# Interface mutations in an antibody Fv directed at ThiS

The target was the bacterial thiamine biosynthesis protein ThiS: MTPETSIDIQLNGKRQSFGAGHTVTTLLEALELHPGMVVVELNREILNRENYDAIKVVQDDMIELVHFVGGG

The starting Fv had these heavy (HC) and light (LC) chains, each numbered sequentially: VH: QVQLVQSGAEVKKPGASVKVSCKASGYTFTDALIHWVRQAPGQGLEWMGYIVPADGDTNYHQNFKDRVTMTRDTSISTAYMELSRLRSDDTAVYYCARWKPSSPDEEDDEPWGQGTTVTVSS VL: DIVMSQSPSSLSASVGDRVTITCKSSQSLYNKVLEKNLLAWYQQKPGKSPKLLIYWADTLDSGVPDRFSGSGSGTDFTLTISSLQPEDFATYYCQQERKGFTFGQGTKLEIK

Here is the predicted structure of the unmutated complex.
Amino acid sequence: MTPETSIDIQLNGKRQSFGAGHTVTTLLEALELHPGMVVVELNREILNRENYDAIKVVQDDMIELVHFVGGG
Amino acid sequence: QVQLVQSGAEVKKPGASVKVSCKASGYTFTDALIHWVRQAPGQGLEWMGYIVPADGDTNYHQNFKDRVTMTRDTSISTAYMELSRLRSDDTAVYYCARWKPSSPDEEDDEPWGQGTTVTVSS
Amino acid sequence: DIVMSQSPSSLSASVGDRVTITCKSSQSLYNKVLEKNLLAWYQQKPGKSPKLLIYWADTLDSGVPDRFSGSGSGTDFTLTISSLQPEDFATYYCQQERKGFTFGQGTKLEIK
Repeated sequence: MTPETSIDIQLNGKRQSFGAGHTVTTLLEALELHPGMVVVELNREILNRENYDAIKVVQDDMIELVHFVGGG
Repeated sequence: QVQLVQSGAEVKKPGASVKVSCKASGYTFTDALIHWVRQAPGQGLEWMGYIVPADGDTNYHQNFKDRVTMTRDTSISTAYMELSRLRSDDTAVYYCARWKPSSPDEEDDEPWGQGTTVTVSS
Repeated sequence: DIVMSQSPSSLSASVGDRVTITCKSSQSLYNKVLEKNLLAWYQQKPGKSPKLLIYWADTLDSGVPDRFSGSGSGTDFTLTISSLQPEDFATYYCQQERKGFTFGQGTKLEIK
């Protein structure tokens, strides 16, 4: 059995594939999103930003991203 | 009703520091970002950086990284911007601004502070 | 840094005119995950703080009159005022939000 080299997650309602081993931070960077500008809900729980670097994204995770909008 | 109220005008000499405050009300202070933007007389808007009030994390524009410090005090819902080693071209109006998560149901009445004039002159 | 260039730098117009202001970025502002262009438009009147008009290139902020509209994608963007009102004489800025938060240099809209 070969090791898994990719994962499939639900991202803003759409299934997508990524390489295994991302943290929330590195996933956001791969998506070209600044971690400071995004609120992350992982598996229906809003994450504290201080945990983005430590939390691993795994197979079948459900992620919702809400981007901040300009000062208006 | 969202409101940001900034500290009063400052006059400084070159080489000094200035610390501008921005007191937030009308929302949960830790739910939104605070950005700092300045505007020199007769000039356009210049983004300086932001702070995440929930954890104090910051992101500074490269032009200010070595001279700016952004902090907050969550007990009084106040953000601060300190700019050191002032020079004459730091003369500007300094604004704080609230940036919110996108939401169709959220209204934002006064998301920018009124501005703080900082004058740097010998 | 993503450089933002506005055109024109200033213009004169009359009440009732249709006005367009353009903004060009040195890099694409499109984000594939959000499916949005990370560009905002602001209005600023003399002595006042800026006011957000449009975010994501084409989405009106709450309370902004529908005579304002935004269009464009990638690197080329336009703010349109369909029928200019007396209160619309101001300076307008675009801002990219993809990498940093740089502003265009502004477009001053004056009464003719």

All structures and effects on binding described here were inferred by computation, not observed in experiments.

## 1. HC Ala97→Thr

HC Ala97→Thr was predicted to be neutral, and the starting sequence remained the working design. At the base of CDR-H3, alanine had only grazed target Gly71, and threonine made no lasting contact. HC Trp112 also stopped resting against that glycine, at no evident cost.

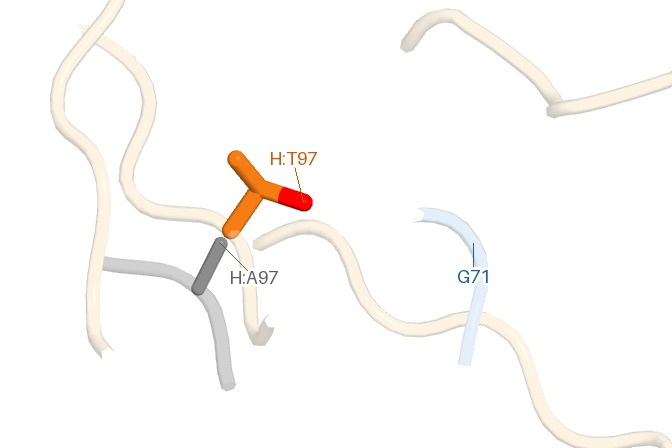
HC Ala97→Thr beside target Gly71, with the old side chain in gray, the new in orange and the target in blue. Dashes in these pictures mark polar contacts in a single prediction; the text goes by what most predictions agree on, which may be fewer bonds.

## 2. HC Lys100→Ala/LC Val33→Ala

The candidate carrying HC Lys100→Ala/LC Val33→Ala ranked higher and became the working design. In CDR-H3, alanine kept the main-chain hydrogen bond to target Val69, which needs no long, charged side chain. In CDR-L1, the smaller residue still met target Leu31 but no longer reached Leu11. These contacts did not explain the gain, and neither mutation could be credited alone.

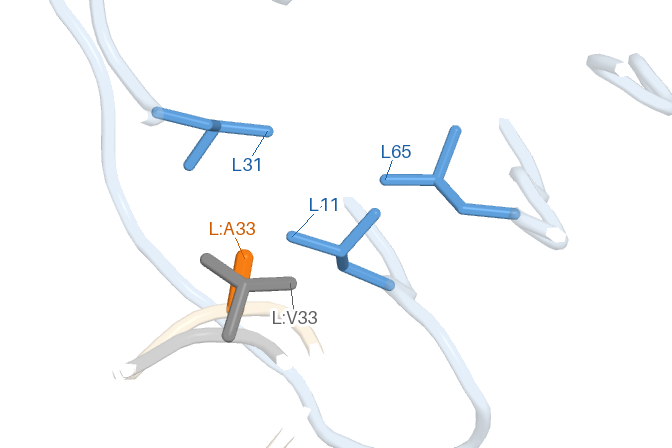
LC Val33→Ala with target Leu11, Leu31 and Leu65.

## 3. HC Pro101→Asn

HC Pro101→Asn was predicted to bind worse and was dropped. This CDR-H3 proline had lain against target Val66 and Phe68. Asparagine instead touched target His67 and formed backbone hydrogen bonds with Phe68 and Gly70, while the Fv shifted position. A rigid, nonpolar ring probably suited this hydrophobic patch better than a flexible amide.

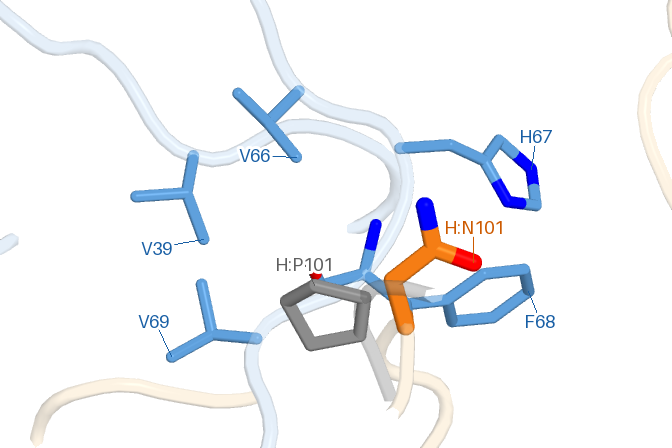
HC Pro101→Asn with target Val39, Val66, His67, Phe68 and Val69.

## 4. HC Ser102→Pro

HC Ser102→Pro was predicted to be beneficial and was carried forward. Where serine had only brushed target Val69, proline settled against it, as did LC Trp56, and HC Trp99 regained contact with target Met37. The ring plausibly offered the valine more nonpolar surface while stiffening CDR-H3.

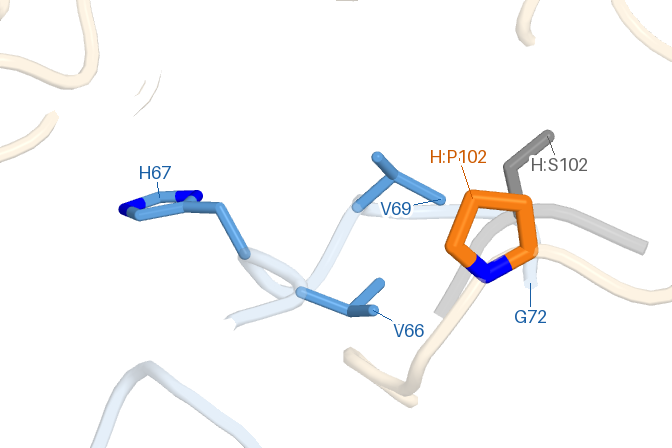
HC Ser102→Pro with target Val66, His67, Val69 and Gly72.

## 5. HC Asp55→Thr/Pro111→Leu

With HC Asp55→Thr/Pro111→Leu, the candidate ranked far lower and was discarded. Threonine in CDR-H2 could not replace the aspartate's salt bridge to target Arg49, and leucine in CDR-H3 lost the proline's contact with target Gly71. The binding geometry changed too, and HC Trp99 left target Met37 and Gly70. Either mutation could have been responsible.

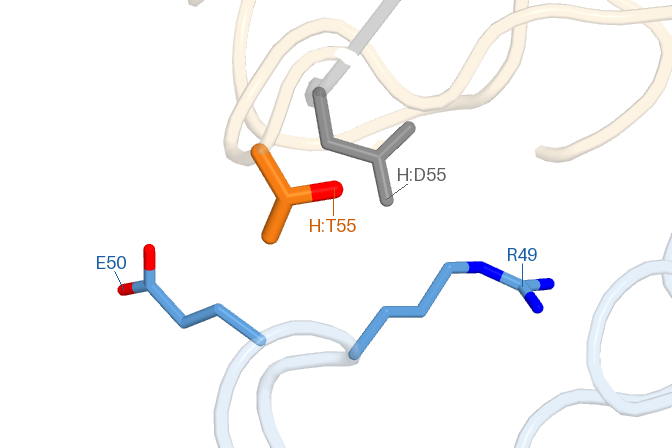
HC Asp55→Thr near target Arg49 and Glu50.

## 6. LC Arg98→Lys

LC Arg98→Lys left the ranking essentially unchanged, and arginine was retained. Its salt bridge from CDR-L3 to target Glu32 gave way to faint contacts with target Glu32 and His34. The neighbouring LC Lys99 then paired with the glutamate, which may have offset the loss.

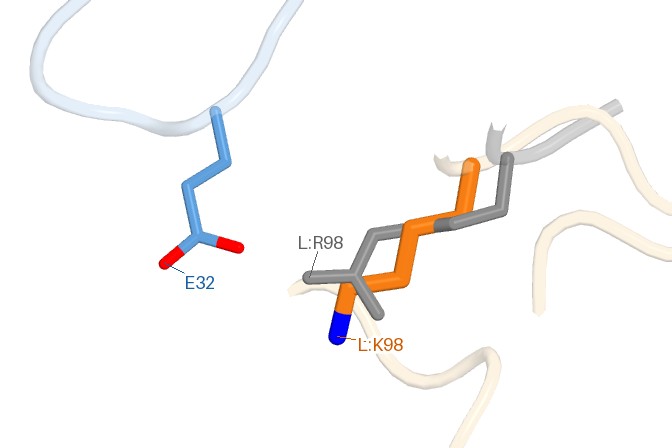
LC Arg98→Lys beside target Glu32.

## 7. LC Leu34→Pro

By the model, LC Leu34→Pro made the Fv less likely to bind, and it was not kept. Leucine had reached from CDR-L1 across target Leu33, Leu65 and His67, whereas proline met only Leu33. A poorer fit to this largely nonpolar surface, or proline's constraint on the loop, may have outweighed new polar contacts elsewhere.

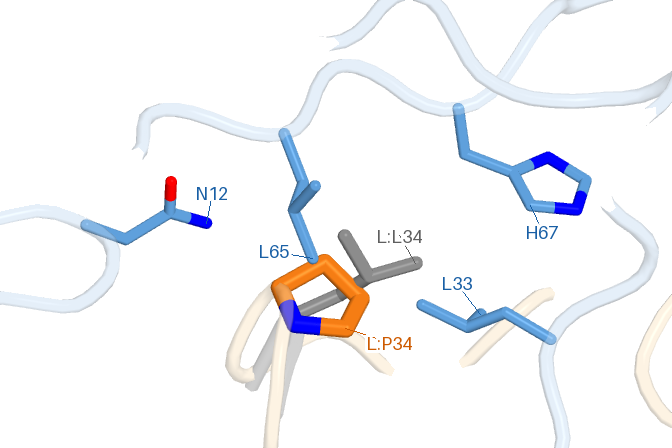
LC Leu34→Pro with target Asn12, Leu33, Leu65 and His67.

## 8. HC Leu33→Asn/Val52→Leu

HC Leu33→Asn/Val52→Leu was expected to give a stronger binder, and both mutations entered the working design. Asparagine in CDR-H1 preserved the contact with target Phe68 and added a hydrogen bond to the backbone of target Gly36, which glycine's lack of a side chain leaves accessible. Leucine in CDR-H2 lay against target Arg49, as valine had. The new bond was a plausible contributor, although the two effects were not separated.

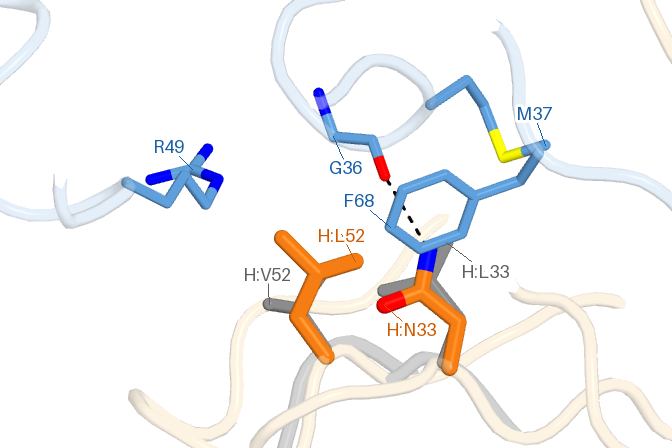
HC Leu33→Asn/Val52→Leu with target Gly36, Met37, Arg49 and Phe68.

## 9. HC Asn33→Phe

HC Asn33→Phe was predicted to be strongly deleterious, so asparagine stayed. Phenylalanine touched target Gly36, Met37 and Phe68, but its ring could not supply the hydrogen bond to the glycine backbone. The salt bridge between HC Asp55 and target Arg49 also disappeared, suggesting that the added bulk disturbed neighbouring interactions.

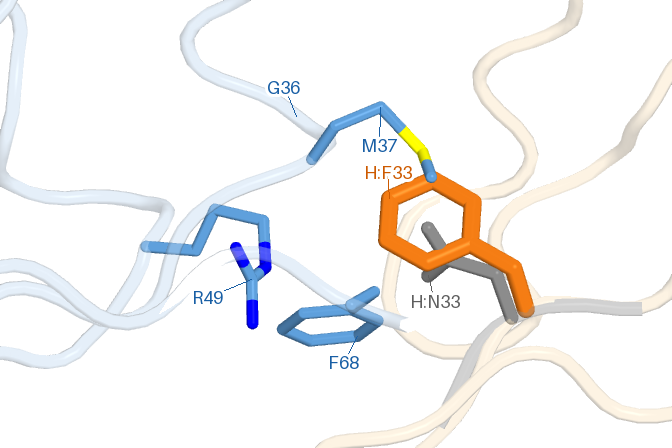
HC Asn33→Phe with target Gly36, Met37, Arg49 and Phe68.

## 10. LC Leu34→Ser/Tyr55→Arg

The pair LC Leu34→Ser/Tyr55→Arg ranked far below the working design and was rejected. Serine hydrogen-bonded to target His67 but gave up target Leu33 and Leu65. At the framework position, arginine still met target Val69, though it placed a charge beside a nonpolar side chain. Both mutations may have eroded hydrophobic complementarity, and HC Asp55 also lost its pairing with target Arg49.

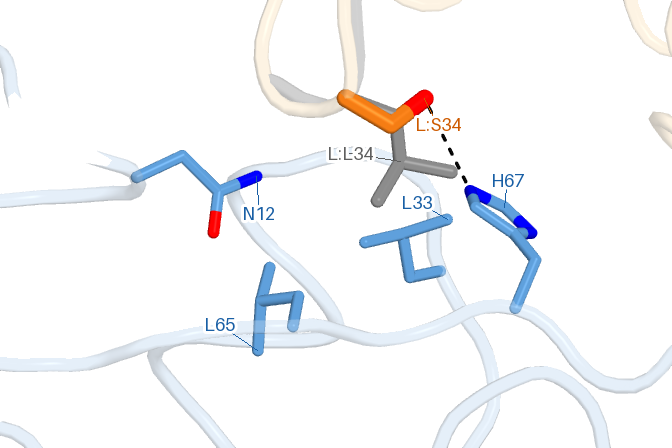
LC Leu34→Ser with target Asn12, Leu33, Leu65 and His67.

## 11. LC Ala33→Arg/Arg98→Phe

Much worse binding was predicted for LC Ala33→Arg/Arg98→Phe, and neither mutation was adopted. The new arginine reached beyond target Leu31 to Leu11 and Gln16, hydrogen-bonding to the latter. Phenylalanine, however, forfeited the salt bridge to target Glu32, and no substitute appeared. Leaving that acid unpaired may have been costly, though a penalty from the long CDR-L1 arginine could not be excluded.

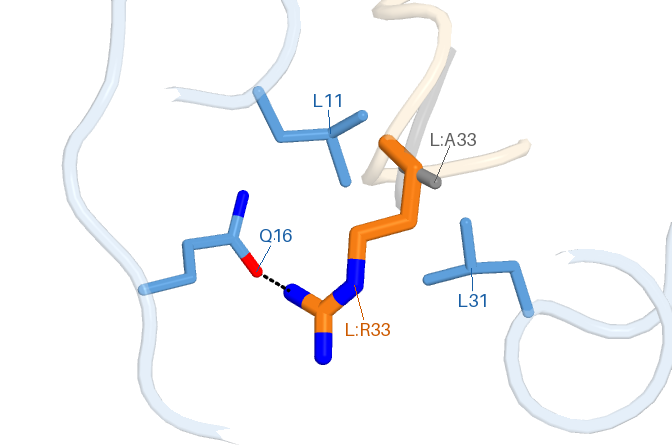
LC Ala33→Arg with target Leu11, Gln16 and Leu31.

## 12. HC Trp99→Tyr/Ala100→Ser

The HC Trp99→Tyr/Ala100→Ser candidate was expected to be a weaker binder and was set aside. Like tryptophan, tyrosine contacted target Met37, Phe68, Val69 and Gly70, and serine kept the backbone bond to Val69. The smaller ring may have covered this surface less fully. Nearby in CDR-H3, HC Arg98 lost its hydrogen bond to target Gly72.

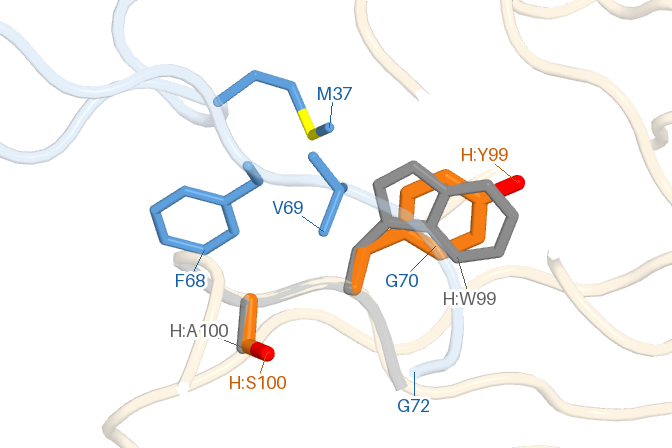
HC Trp99→Tyr/Ala100→Ser with target Met37, Phe68, Val69, Gly70 and Gly72.

## 13. HC Asn33→Phe/LC Glu97→Lys

HC Asn33→Phe/LC Glu97→Lys ranked much lower, leaving the working design unchanged. In a shifted complex, phenylalanine lay against target His34, Pro35, Gly36 and Arg49, without asparagine's hydrogen bond. Lysine in CDR-L3 met target Met37, whereas glutamate had skimmed target His67 to Gly70. Phenylalanine alone had already fared very poorly, so the effect of the charge reversal remained unclear.

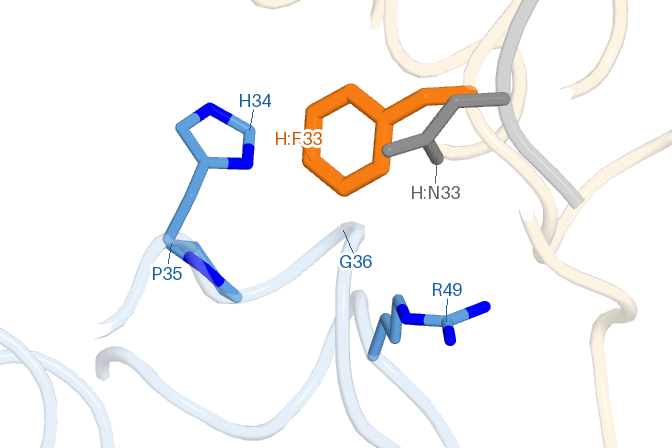
HC Asn33→Phe with target His34, Pro35, Gly36 and Arg49, the previous binder superimposed on the new pose.

## 14. HC Tyr50→Met/LC Leu38→Tyr

The combination HC Tyr50→Met/LC Leu38→Tyr was predicted to be deleterious and was not retained. Methionine in CDR-H2 stayed against target Met37 but lacked the hydroxyl for hydrogen bonding to target His34. The CDR-L1 tyrosine kept target His67 and gained Leu33, while LC Leu34 and LC Asn31 lost their respective contacts with those residues. The larger ring may thus have merely displaced its neighbours.

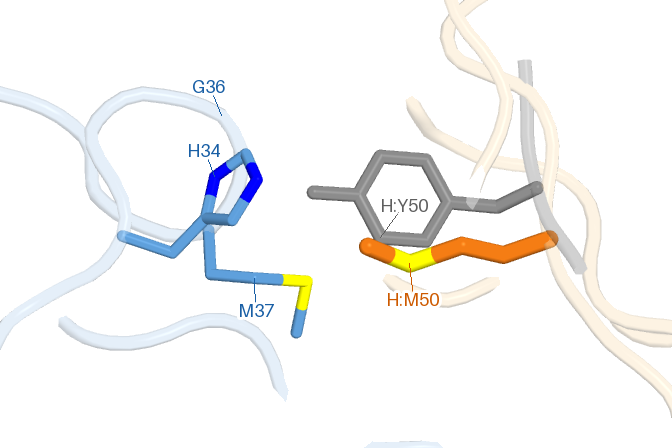
HC Tyr50→Met with target His34, Gly36 and Met37.

## 15. LC Leu34→Gly/Arg98→Ser

The model rated LC Leu34→Gly/Arg98→Ser far less likely to bind, and the candidate was dropped. Glycine had no side chain to cover target Leu33, Leu65 and His67, and the short, neutral serine could not form a salt bridge with target Glu32. Removing hydrophobic and ionic contacts together probably loosened the light chain's hold.

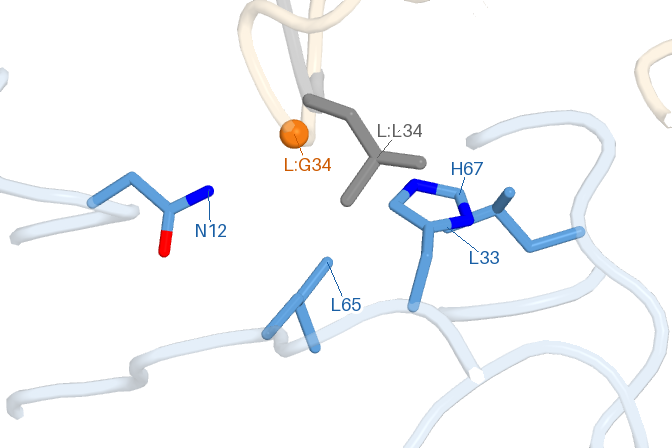
LC Leu34→Gly with target Asn12, Leu33, Leu65 and His67.

## 16. HC Ala100→Lys/LC Glu35→Tyr

A much weaker binder was expected from HC Ala100→Lys/LC Glu35→Tyr, which was rejected. The restored lysine kept the backbone bond to target Val69 and touched Gly72. Tyrosine in CDR-L1 hydrogen-bonded to target Gln16 and the Leu11 backbone, but sacrificed the salt bridge to target Lys14. The lost charge pair, the returning lysine or both may have outweighed the additions.

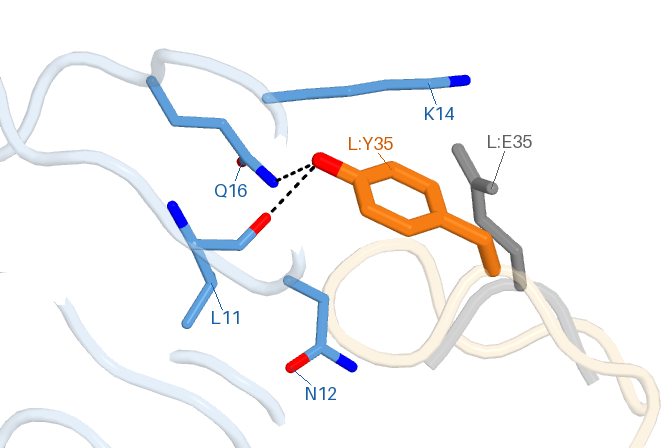
LC Glu35→Tyr with target Leu11, Asn12, Lys14 and Gln16.

## 17. HC Tyr50→His/LC Leu34→Trp

HC Tyr50→His/LC Leu34→Trp was predicted to bind far worse and was not carried forward. Histidine met target Gly36 in place of tyrosine's partners, target His34 and Met37. Tryptophan retained leucine's contacts, adding target Val38 and a hydrogen bond to the Leu65 backbone, but HC Trp99 lost target Met37. Crowding by the indole and removal of the tyrosine were both possible causes.

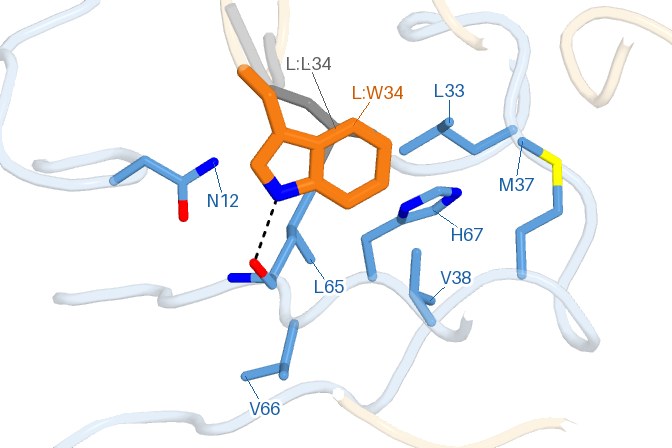
LC Leu34→Trp with target residues including Leu33, Val38, Leu65 and His67.

## 18. HC Trp99→Tyr

On its own, HC Trp99→Tyr ranked far lower, and tryptophan was kept. Tyrosine held on to target Phe68 but lost Met37, Val69 and Gly70, and the Fv moved, parting HC Asp55 from target Arg49. The broad indole therefore appeared to anchor the interface. Why tyrosine had kept its contacts and cost less alongside HC Ser100 in candidate 12 was not evident.

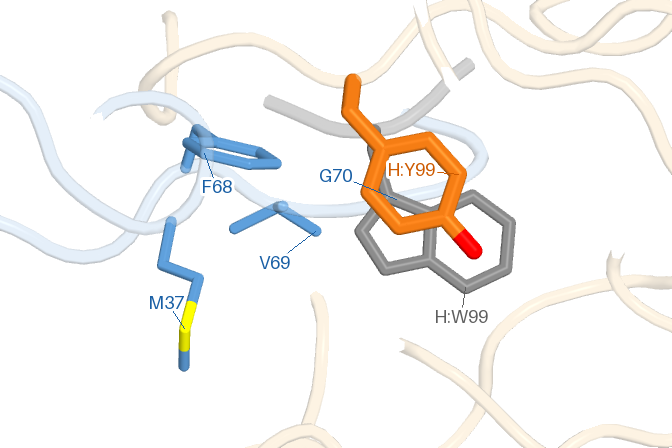
HC Trp99→Tyr with target Met37, Phe68, Val69 and Gly70.

## The final design and the preferences of ThiS

Candidate 8 was the best overall, carrying HC Leu33→Asn/Val52→Leu/Lys100→Ala/Ser102→Pro and LC Val33→Ala. It ranked far above the start, and its interface was predicted with confidence.

Its sequence was: VH: QVQLVQSGAEVKKPGASVKVSCKASGYTFTDANIHWVRQAPGQGLEWMGYILPADGDTNYHQNFKDRVTMTRDTSISTAYMELSRLRSDDTAVYYCARWAPPSPDEEDDEPWGQGTTVTVSS VL: DIVMSQSPSSLSASVGDRVTITCKSSQSLYNKALEKNLLAWYQQKPGKSPKLLIYWADTLDSGVPDRFSGSGSGTDFTLTISSLQPEDFATYYCQQERKGFTFGQGTKLEIK

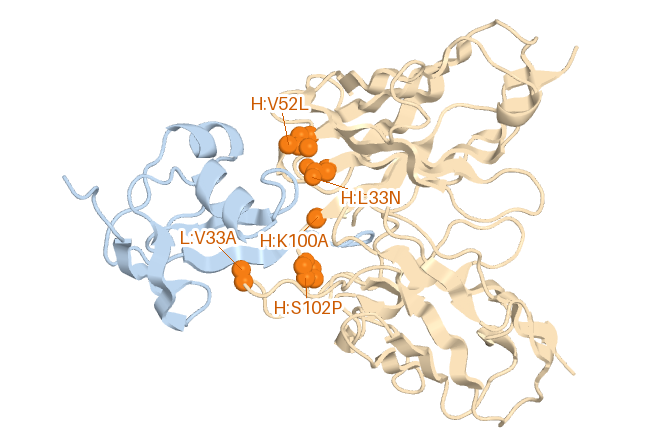
The final complex, with the target in pale blue, the binder in pale orange and side chains that differ from the start as orange spheres.

The predictions favored a CDR-H3 fitted to the target's C-terminal stretch, from Phe68 to Gly72. HC Trp99 supplied a broad aromatic surface, HC Arg98 and Ala100 made backbone hydrogen bonds, and HC Pro101 and Pro102 provided rigid, nonpolar contacts. Nearby, the preferred design had a small polar residue at HC 33 for the backbone of target Gly36, tyrosine at HC 50 for target His34, and leucine and aspartate at HC 52 and 55 for target Arg49.

On the light chain, the predictions favored a medium-sized hydrophobic residue at LC 34, against target Leu33, Leu65 and His67, with a small neighbour at LC 33. They also pointed to an acid at LC 35 for target Lys14 and a basic residue at or beside LC 98 for target Glu32. The preferences at HC 50, 52, 55 and 100 and at LC 33 and 35 were less certain, because they rested on paired mutations.

The changes to avoid, by the model, were a bulky aromatic at HC 33, a smaller ring at HC 99, replacement of HC Pro101 or LC Leu34, and uncompensated loss of salt bridges. Larger side chains often reached more of ThiS in candidates that nonetheless ranked lower, suggesting that matching shape and charge mattered more than adding contacts.